How does a binder grip a surface where greasy and polar groups lie side by side? The site considered here, on the hydrogenase assembly chaperone HypC/HupF from Pseudomonadota, mixes leucine and valine with amides, histidines and arginines. Covering the former sheds water favorably, while burying the latter is costly unless they find new partners.

The target sequence is: MCLAVPMQVLEVNGLIARCSALGELRDLNLVLLMHEDIRPGDHLVAHRGQALRRVSAQEAAESLALFEQMLVAPATALEQP

The binder is a nanobody, which starts as: QVQLVETGGGLVQAGGSLRLSCAASGSISSIDSMGWFRQAPGKEREFVATIFWDDGSTYYADSVKGRFTISRDNGKNMVYLQMHSLKPEDTAIYYCAAFEGDRSRGGSWIAYWGQGTQVTVSS

Structure prediction before any mutation:
């Protein structure tokens, strides 16, 4: 299964953004967003290495939280109230 | 290498329609997506629409949503931009673009650009 997670921009060099997600560094092509002022700290969603849109920090956090819940086994049931 | 040739540009009155075509040739088996960009005089080139080869998904700039449709020829090297309800603000040189990436690994991108076709929308 291919899950799309938001990626945070660490640096921008021309139309290439060096981004971080889930402990991995990955370069994104910014050509679809060339009219926008993409800056370090921005959050992007991508398809096949192309950034498609900027998302808010709140949307990015919500998406990551949902993604992490999907990856966590039911081990949270091991923590008794 | 990939070569792109645009056709279909021209002069049209506001409210009119045009259909742009882009033919890709060369080493096209590695293309992940194709799309359209435009550049009006004195402005930066901006994204218009893209279509991904793997699943046919499409994405549009907000300024053209509902008026423009990108499509492709299945299994072929053609991409189309059907434009309706054209406005003077749509006047620009329209460029076809193709993007190549590494499908098996994260990687660098190669962008190919056509020569452009002029679209002029008169009021």
């Amino acid at each position: 299964m291919c899950l799309a997670v938001p990626m945070q921009v660490l640096e921008v060099n021309g139309l290439i953004a060096r981004c971080s997600a889930l402990g991995e560094l990955r370069d994104l092509n910014l050509v679809l967003l060339m009219h926008e002022d993409i800056r370090p700290g921005d959050h992007l969603v991508a398809h096949r290495g192309q950034a498609l849109r900027r998302v808010s920090a709140q949307e990015a956090a919500e998406s990551l939280a949902l993604f992490e819940q999907m990856l966590v086994a039911p081990a949270t049931a091991l923590e008794q109230p | 290498q990939v070569q792109l040739v645009e056709t279909g540009g021209g002069l049209v009155q506001a409210g009119g329609s045009l259909r742009l075509s882009c033919a890709a040739s060369g080493s096209i088996s590695s293309i992940d997506s194709m799309g359209w960009f435009r550049q009006a005089p004195g402005k930066e080139r901006e994204f218009v629409a893209t279509i991904f080869w793997d699943d046919g998904s499409t994405y549009y700039a907000d300024s053209v949503k509902g008026r423009f449709t990108i499509s492709r020829d299945n299994g072929k090297n053609m991409v189309y931009l059907q434009m309706h309800s054209l406005k003077p603000e749509d006047t620009a040189i329209y460029y076809c673009a193709a993007f190549e990436g590494d499908r098996s690994r994260g990687g660098s991108w190669i962008a190919y650009w056509g020569q452009g076709t002029q679209v002029t929308v008169s009021s």

Positions are numbered sequentially along each chain, without an antibody numbering scheme. All structures, and all verdicts on whether a mutation strengthens, weakens or maintains binding, come from computation rather than measurement. Each variant is made from the running best and compared with it, beginning with the starting design, which has no reliable modelled placement on the target.

We begin in the binder's CDR2 with F to S at position 52, and predicted affinity falls. An aromatic ring gives way to a small hydroxyl, but neither version docks convincingly, so no contact can explain the difference. The starting design stays.

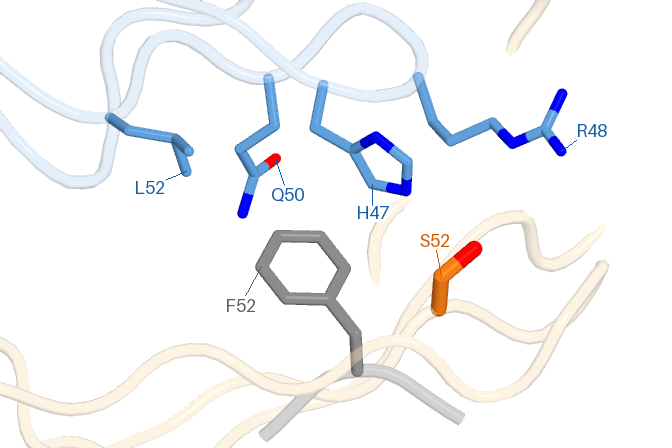
F to S at position 52 near target H47, R48, Q50 and L52, with the old side chain gray, the new one orange and target residues blue. Here and below, any dashes link polar atoms that lie close in one sampled model; a bond that most other predictions lack is treated as absent in the text.

In CDR3, A to Y at position 111 is expected to help. The complex now takes on a credible arrangement, with the tyrosine resting against target V31 and Q50 and hydrogen bonding to Q50. A ring tipped with a hydroxyl plausibly suits this mixed patch better than a methyl group does. This variant becomes the running best.

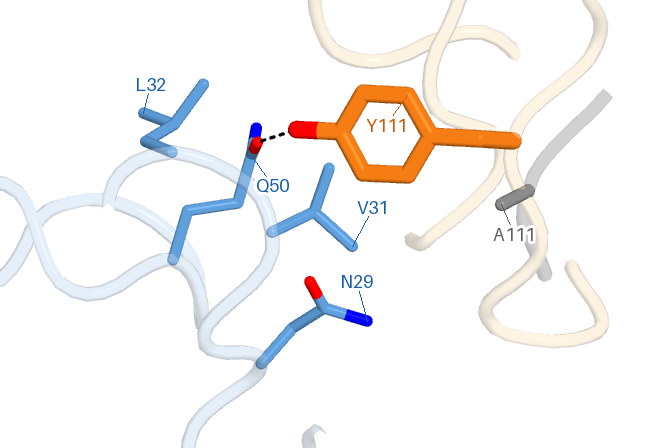
A to Y at position 111, with target N29, V31, L32 and Q50.

With F to K at position 99, also in CDR3, the modelled interface deteriorates. The phenylalanine lies against target N29 and Q50, whereas lysine reaches only Q50. A flexible, charged chain may be a poor substitute for a flat ring here, and F99 is retained.

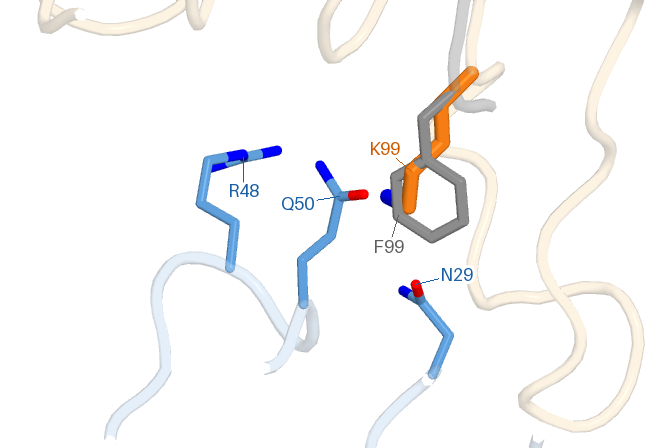
F to K at position 99, with target N29, R48 and Q50.

S to Q at position 108 leaves predicted affinity about the same. Neither side chain at this CDR3 position makes lasting contact with the target, so the longer amide has little to act on. The serine stays.

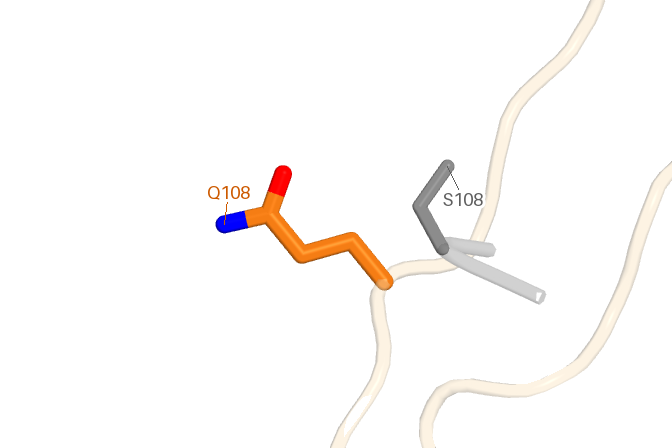
S to Q at position 108, with no target residue close enough to draw.

Turning to CDR1, D to N at position 32 raises predicted affinity. The aspartate forms a salt bridge with target R48; the asparagine instead hydrogen bonds to the R48 backbone and to Q50. Meanwhile binder D55 picks up a salt bridge to R48, and both D55 and S57 gain hydrogen bonds to target H47. Unlike a carboxylate, an amide can donate hydrogen bonds as well as accept them, which may let this wider network form. N32 joins Y111 in the running best.

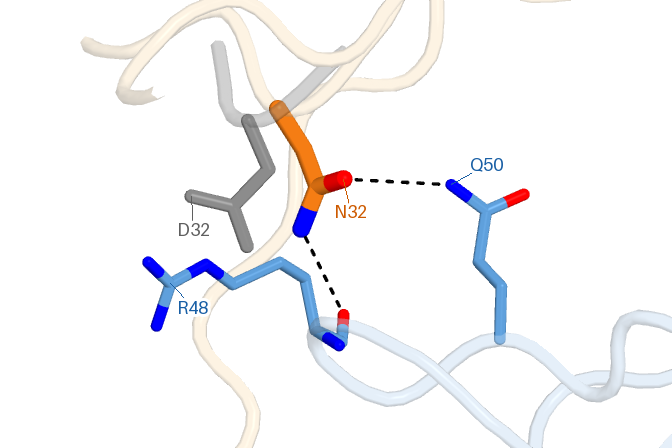
D to N at position 32, with target R48 and Q50.

W to S at position 109 is expected to hurt badly. This CDR3 tryptophan spreads across target I16, D27, L28 and N29, while serine only grazes N29. The N32 bond to Q50 and the D55 salt bridge to R48 also vanish, suggesting that the large ring steadies the binder well beyond its own footprint. W109 is kept.

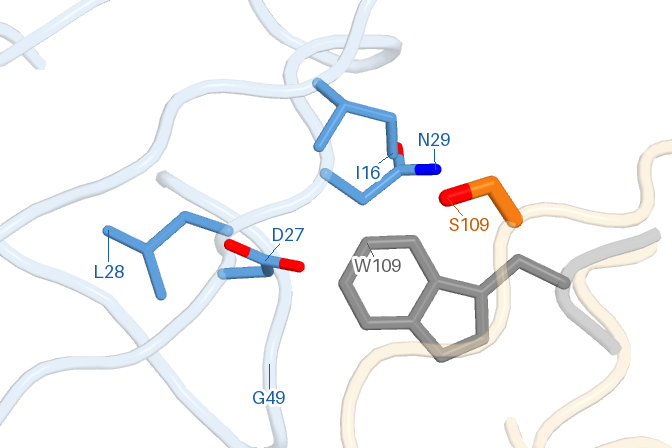
W to S at position 109, with target I16, D27, L28, N29 and G49.

Predicted affinity falls with Y to D at position 111. In the running best the tyrosine now sits against target N29 and V31, but aspartate holds no stable contact. Binder N32 also loses both its hydrogen bonds, and D55 loses its bond to H47. A short, strongly hydrated carboxylate seems ill suited to covering a valine.

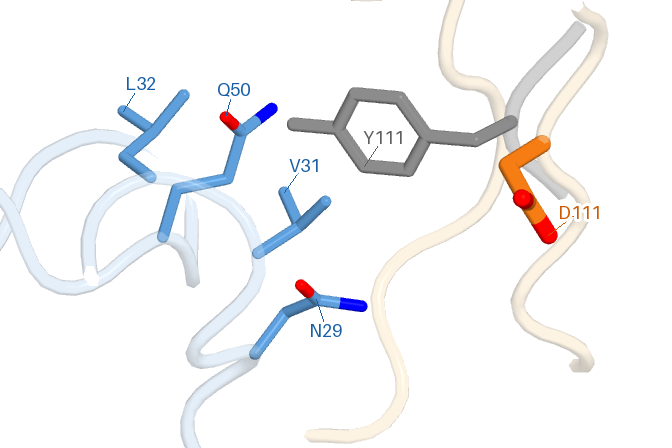
Y to D at position 111, with target N29, V31, L32 and Q50.

The opposite charge, Y to K at position 111, makes the modelled interface deteriorate sharply. Lysine leaves target N29 and V31 and leans on L15 instead. Since both charges fare poorly, the likelier common cause is loss of the ring's coverage, and the tyrosine stays.

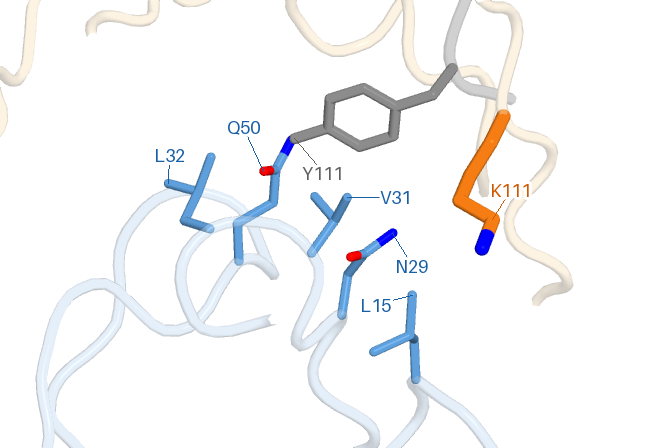
Y to K at position 111, with target L15, N29, V31, L32 and Q50.

Back in CDR2, Y to K at position 59 makes little difference to predicted affinity. Lysine keeps the tyrosine's contact with target L52 and adds a hydrogen bond to that residue's backbone. However, framework F37 loses touch with target L32, and framework W113 with target V31. Gains and losses may cancel, and the running best is unchanged.

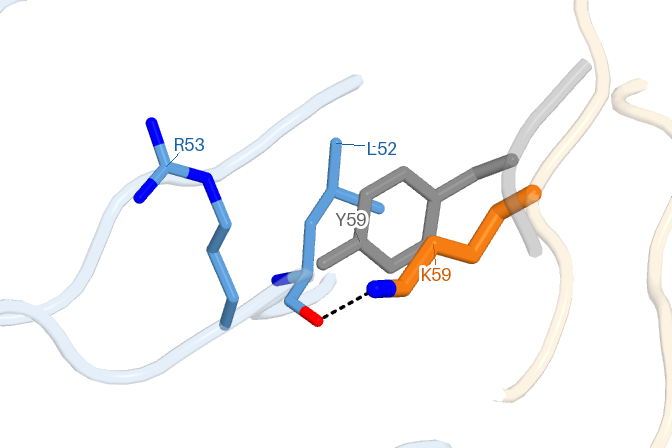
Y to K at position 59, with target L52 and R53.

F to R at position 99 lowers predicted affinity steeply. The ring's contacts with target N29 and Q50 go, and the binder no longer docks reliably. Together with the lysine result, this suggests that a long cation cannot replace F99, perhaps partly because target R48 is nearby.

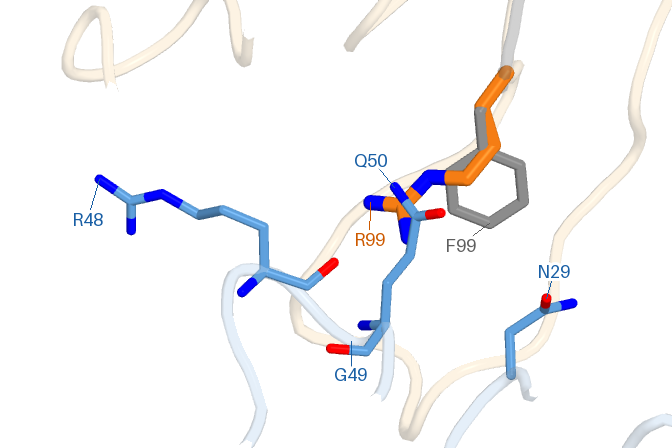
F to R at position 99, laid onto the earlier design's pose, with target N29, R48, G49 and Q50.

For Y to R at position 59, the modelled interface deteriorates severely. Where tyrosine rests on target L52, arginine yields no trustworthy complex to inspect. Positive charge alone cannot be the reason, because lysine is tolerated here. The bulkier guanidinium group may fit less well, but the contacts do not settle this.

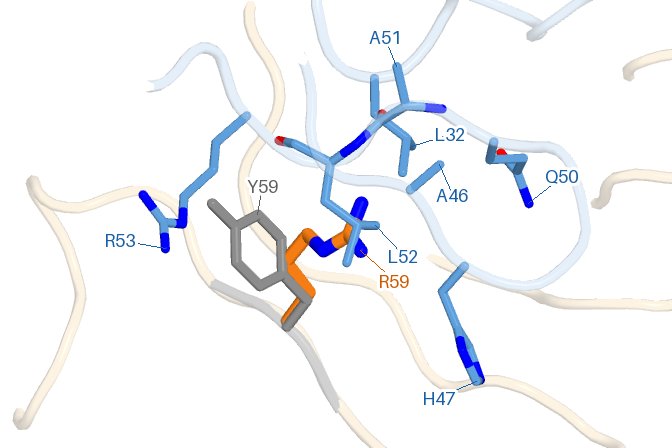
Y to R at position 59, laid onto the earlier design's pose, with target L32, A46, H47, Q50, A51, L52 and R53.

Y to V at position 59 is expected to hurt. Both side chains touch target L52, so the contacts offer no clear explanation, though a short, branched valine may cover the leucine less fully than tyrosine or lysine. Y59 remains.

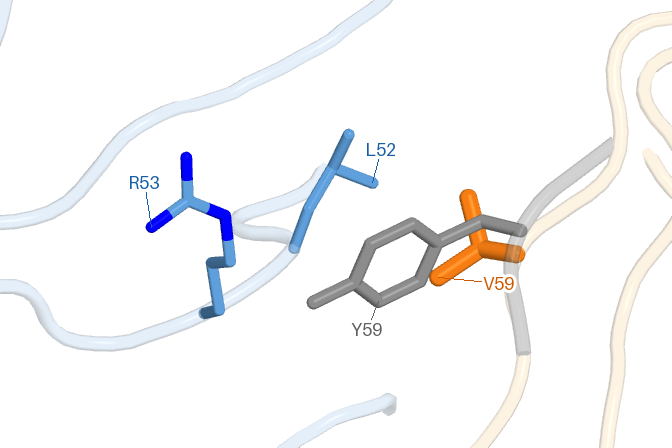
Y to V at position 59, with target L52 and R53.

With Y to L at position 111, predicted affinity falls. Leucine preserves the contact with target V31 but gives up N29. In the framework, R45 gains contact with target M34 while W113 loses V31. Hydrophobicity alone appears insufficient at this position, and the tyrosine is retained.

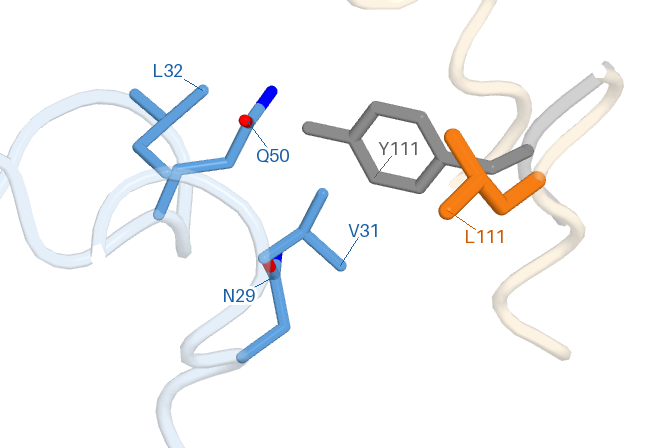
Y to L at position 111, with target N29, V31, L32 and Q50.

In CDR1, S to N at position 33 improves the modelled interface. Serine already hydrogen bonds to target Q50; asparagine keeps that bond and also nestles against the glutamine. Neighboring N32 gives up its own bond to Q50, so the benefit probably comes from a closer fit rather than from more hydrogen bonding. N33 is carried into the running best.

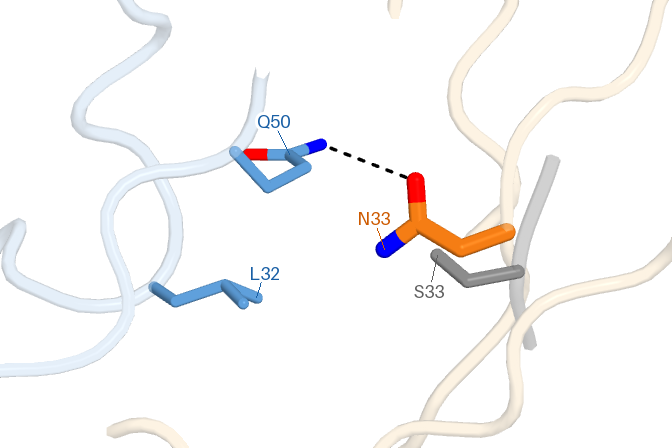
S to N at position 33, with target L32 and Q50.

Y to R at position 111 is expected to hurt greatly. The tyrosine now covers target L15, N29 and V31 and hydrogen bonds to N29. Arginine merely brushes L15 and V31, and binder D55 loses its bond to H47. Length and hydrogen-bond donors apparently cannot make up for the ring, so Y111 stays.

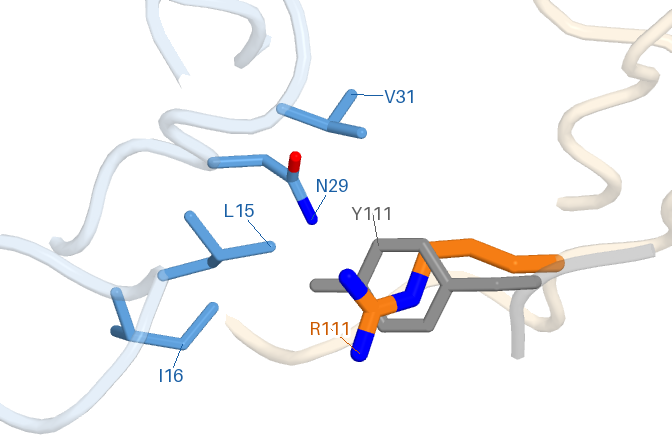
Y to R at position 111, with target L15, I16, N29 and V31.

In CDR2, D to S at position 55 leaves predicted affinity essentially level. The aspartate hydrogen bonds to target H47 and pairs with R48, whereas serine scarcely reaches either, and the S57 bond to H47 goes too. The contacts do not explain this tolerance, although exposed polar interactions often gain little over contact with water. D55 stays in place.

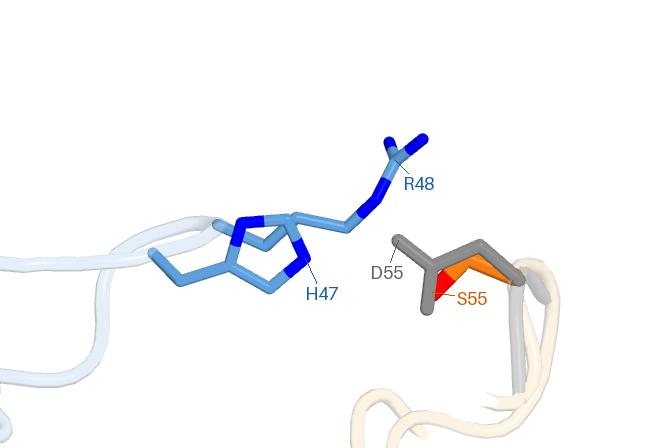
D to S at position 55, with target H47 and R48.

F to N at position 52 sends predicted affinity down sharply. The phenylalanine lies against target H47, R48, Q50 and L52, and with asparagine no dependable docking remains. Serine also fares poorly here, which suggests that a small polar group cannot replace the ring's broad surface. F52 is retained.

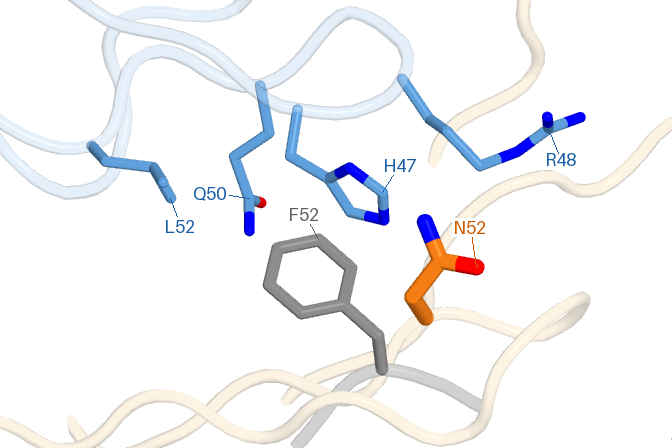
F to N at position 52, with target H47, R48, Q50 and L52.

The best design overall carries three mutations: D to N at position 32, S to N at position 33 and A to Y at position 111. Its predicted binding is far better than that of the start, and its interface is modelled with confidence.

Its sequence is: QVQLVETGGGLVQAGGSLRLSCAASGSISSINNMGWFRQAPGKEREFVATIFWDDGSTYYADSVKGRFTISRDNGKNMVYLQMHSLKPEDTAIYYCAAFEGDRSRGGSWIYYWGQGTQVTVSS

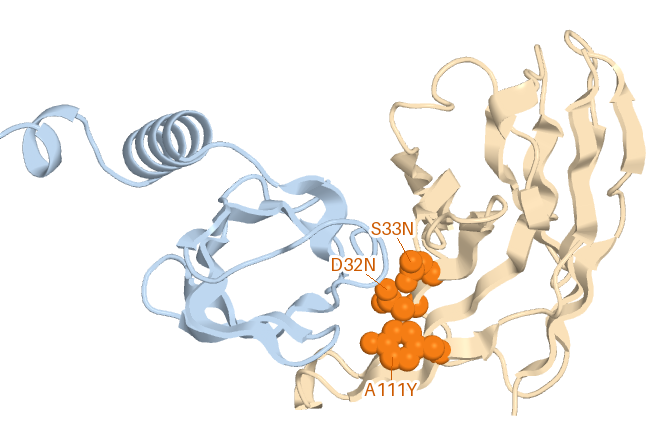
The whole final complex, with the target pale blue, the binder pale orange and side chains that differ from the start as orange spheres.

For this target, the predictions favor an interface carried by aromatic side chains. In the best design, binder F52 covers target H47, R48, Q50 and L52, while F99 meets V31 and W109 lies over N29, G49 and Q50. Y111 spans L15, N29 and V31, supplying both a ring and a hydrogen bond. Y59 rests on target L52, where lysine is an acceptable alternative. Framework F37, F47 and W113 add cover around target V31, L32 and M34, though they are not themselves varied.

Beside these rings, the predictions favor neutral amides at binder positions 32 and 33, bonding to the target's R48 backbone and Q50 respectively. Positions 55 and 108 each tolerate the one substitution tried. They argue against small polar residues at 52 and 109, positive charge at 99, arginine or valine at 59, and charged or aliphatic replacements for the tyrosine at 111.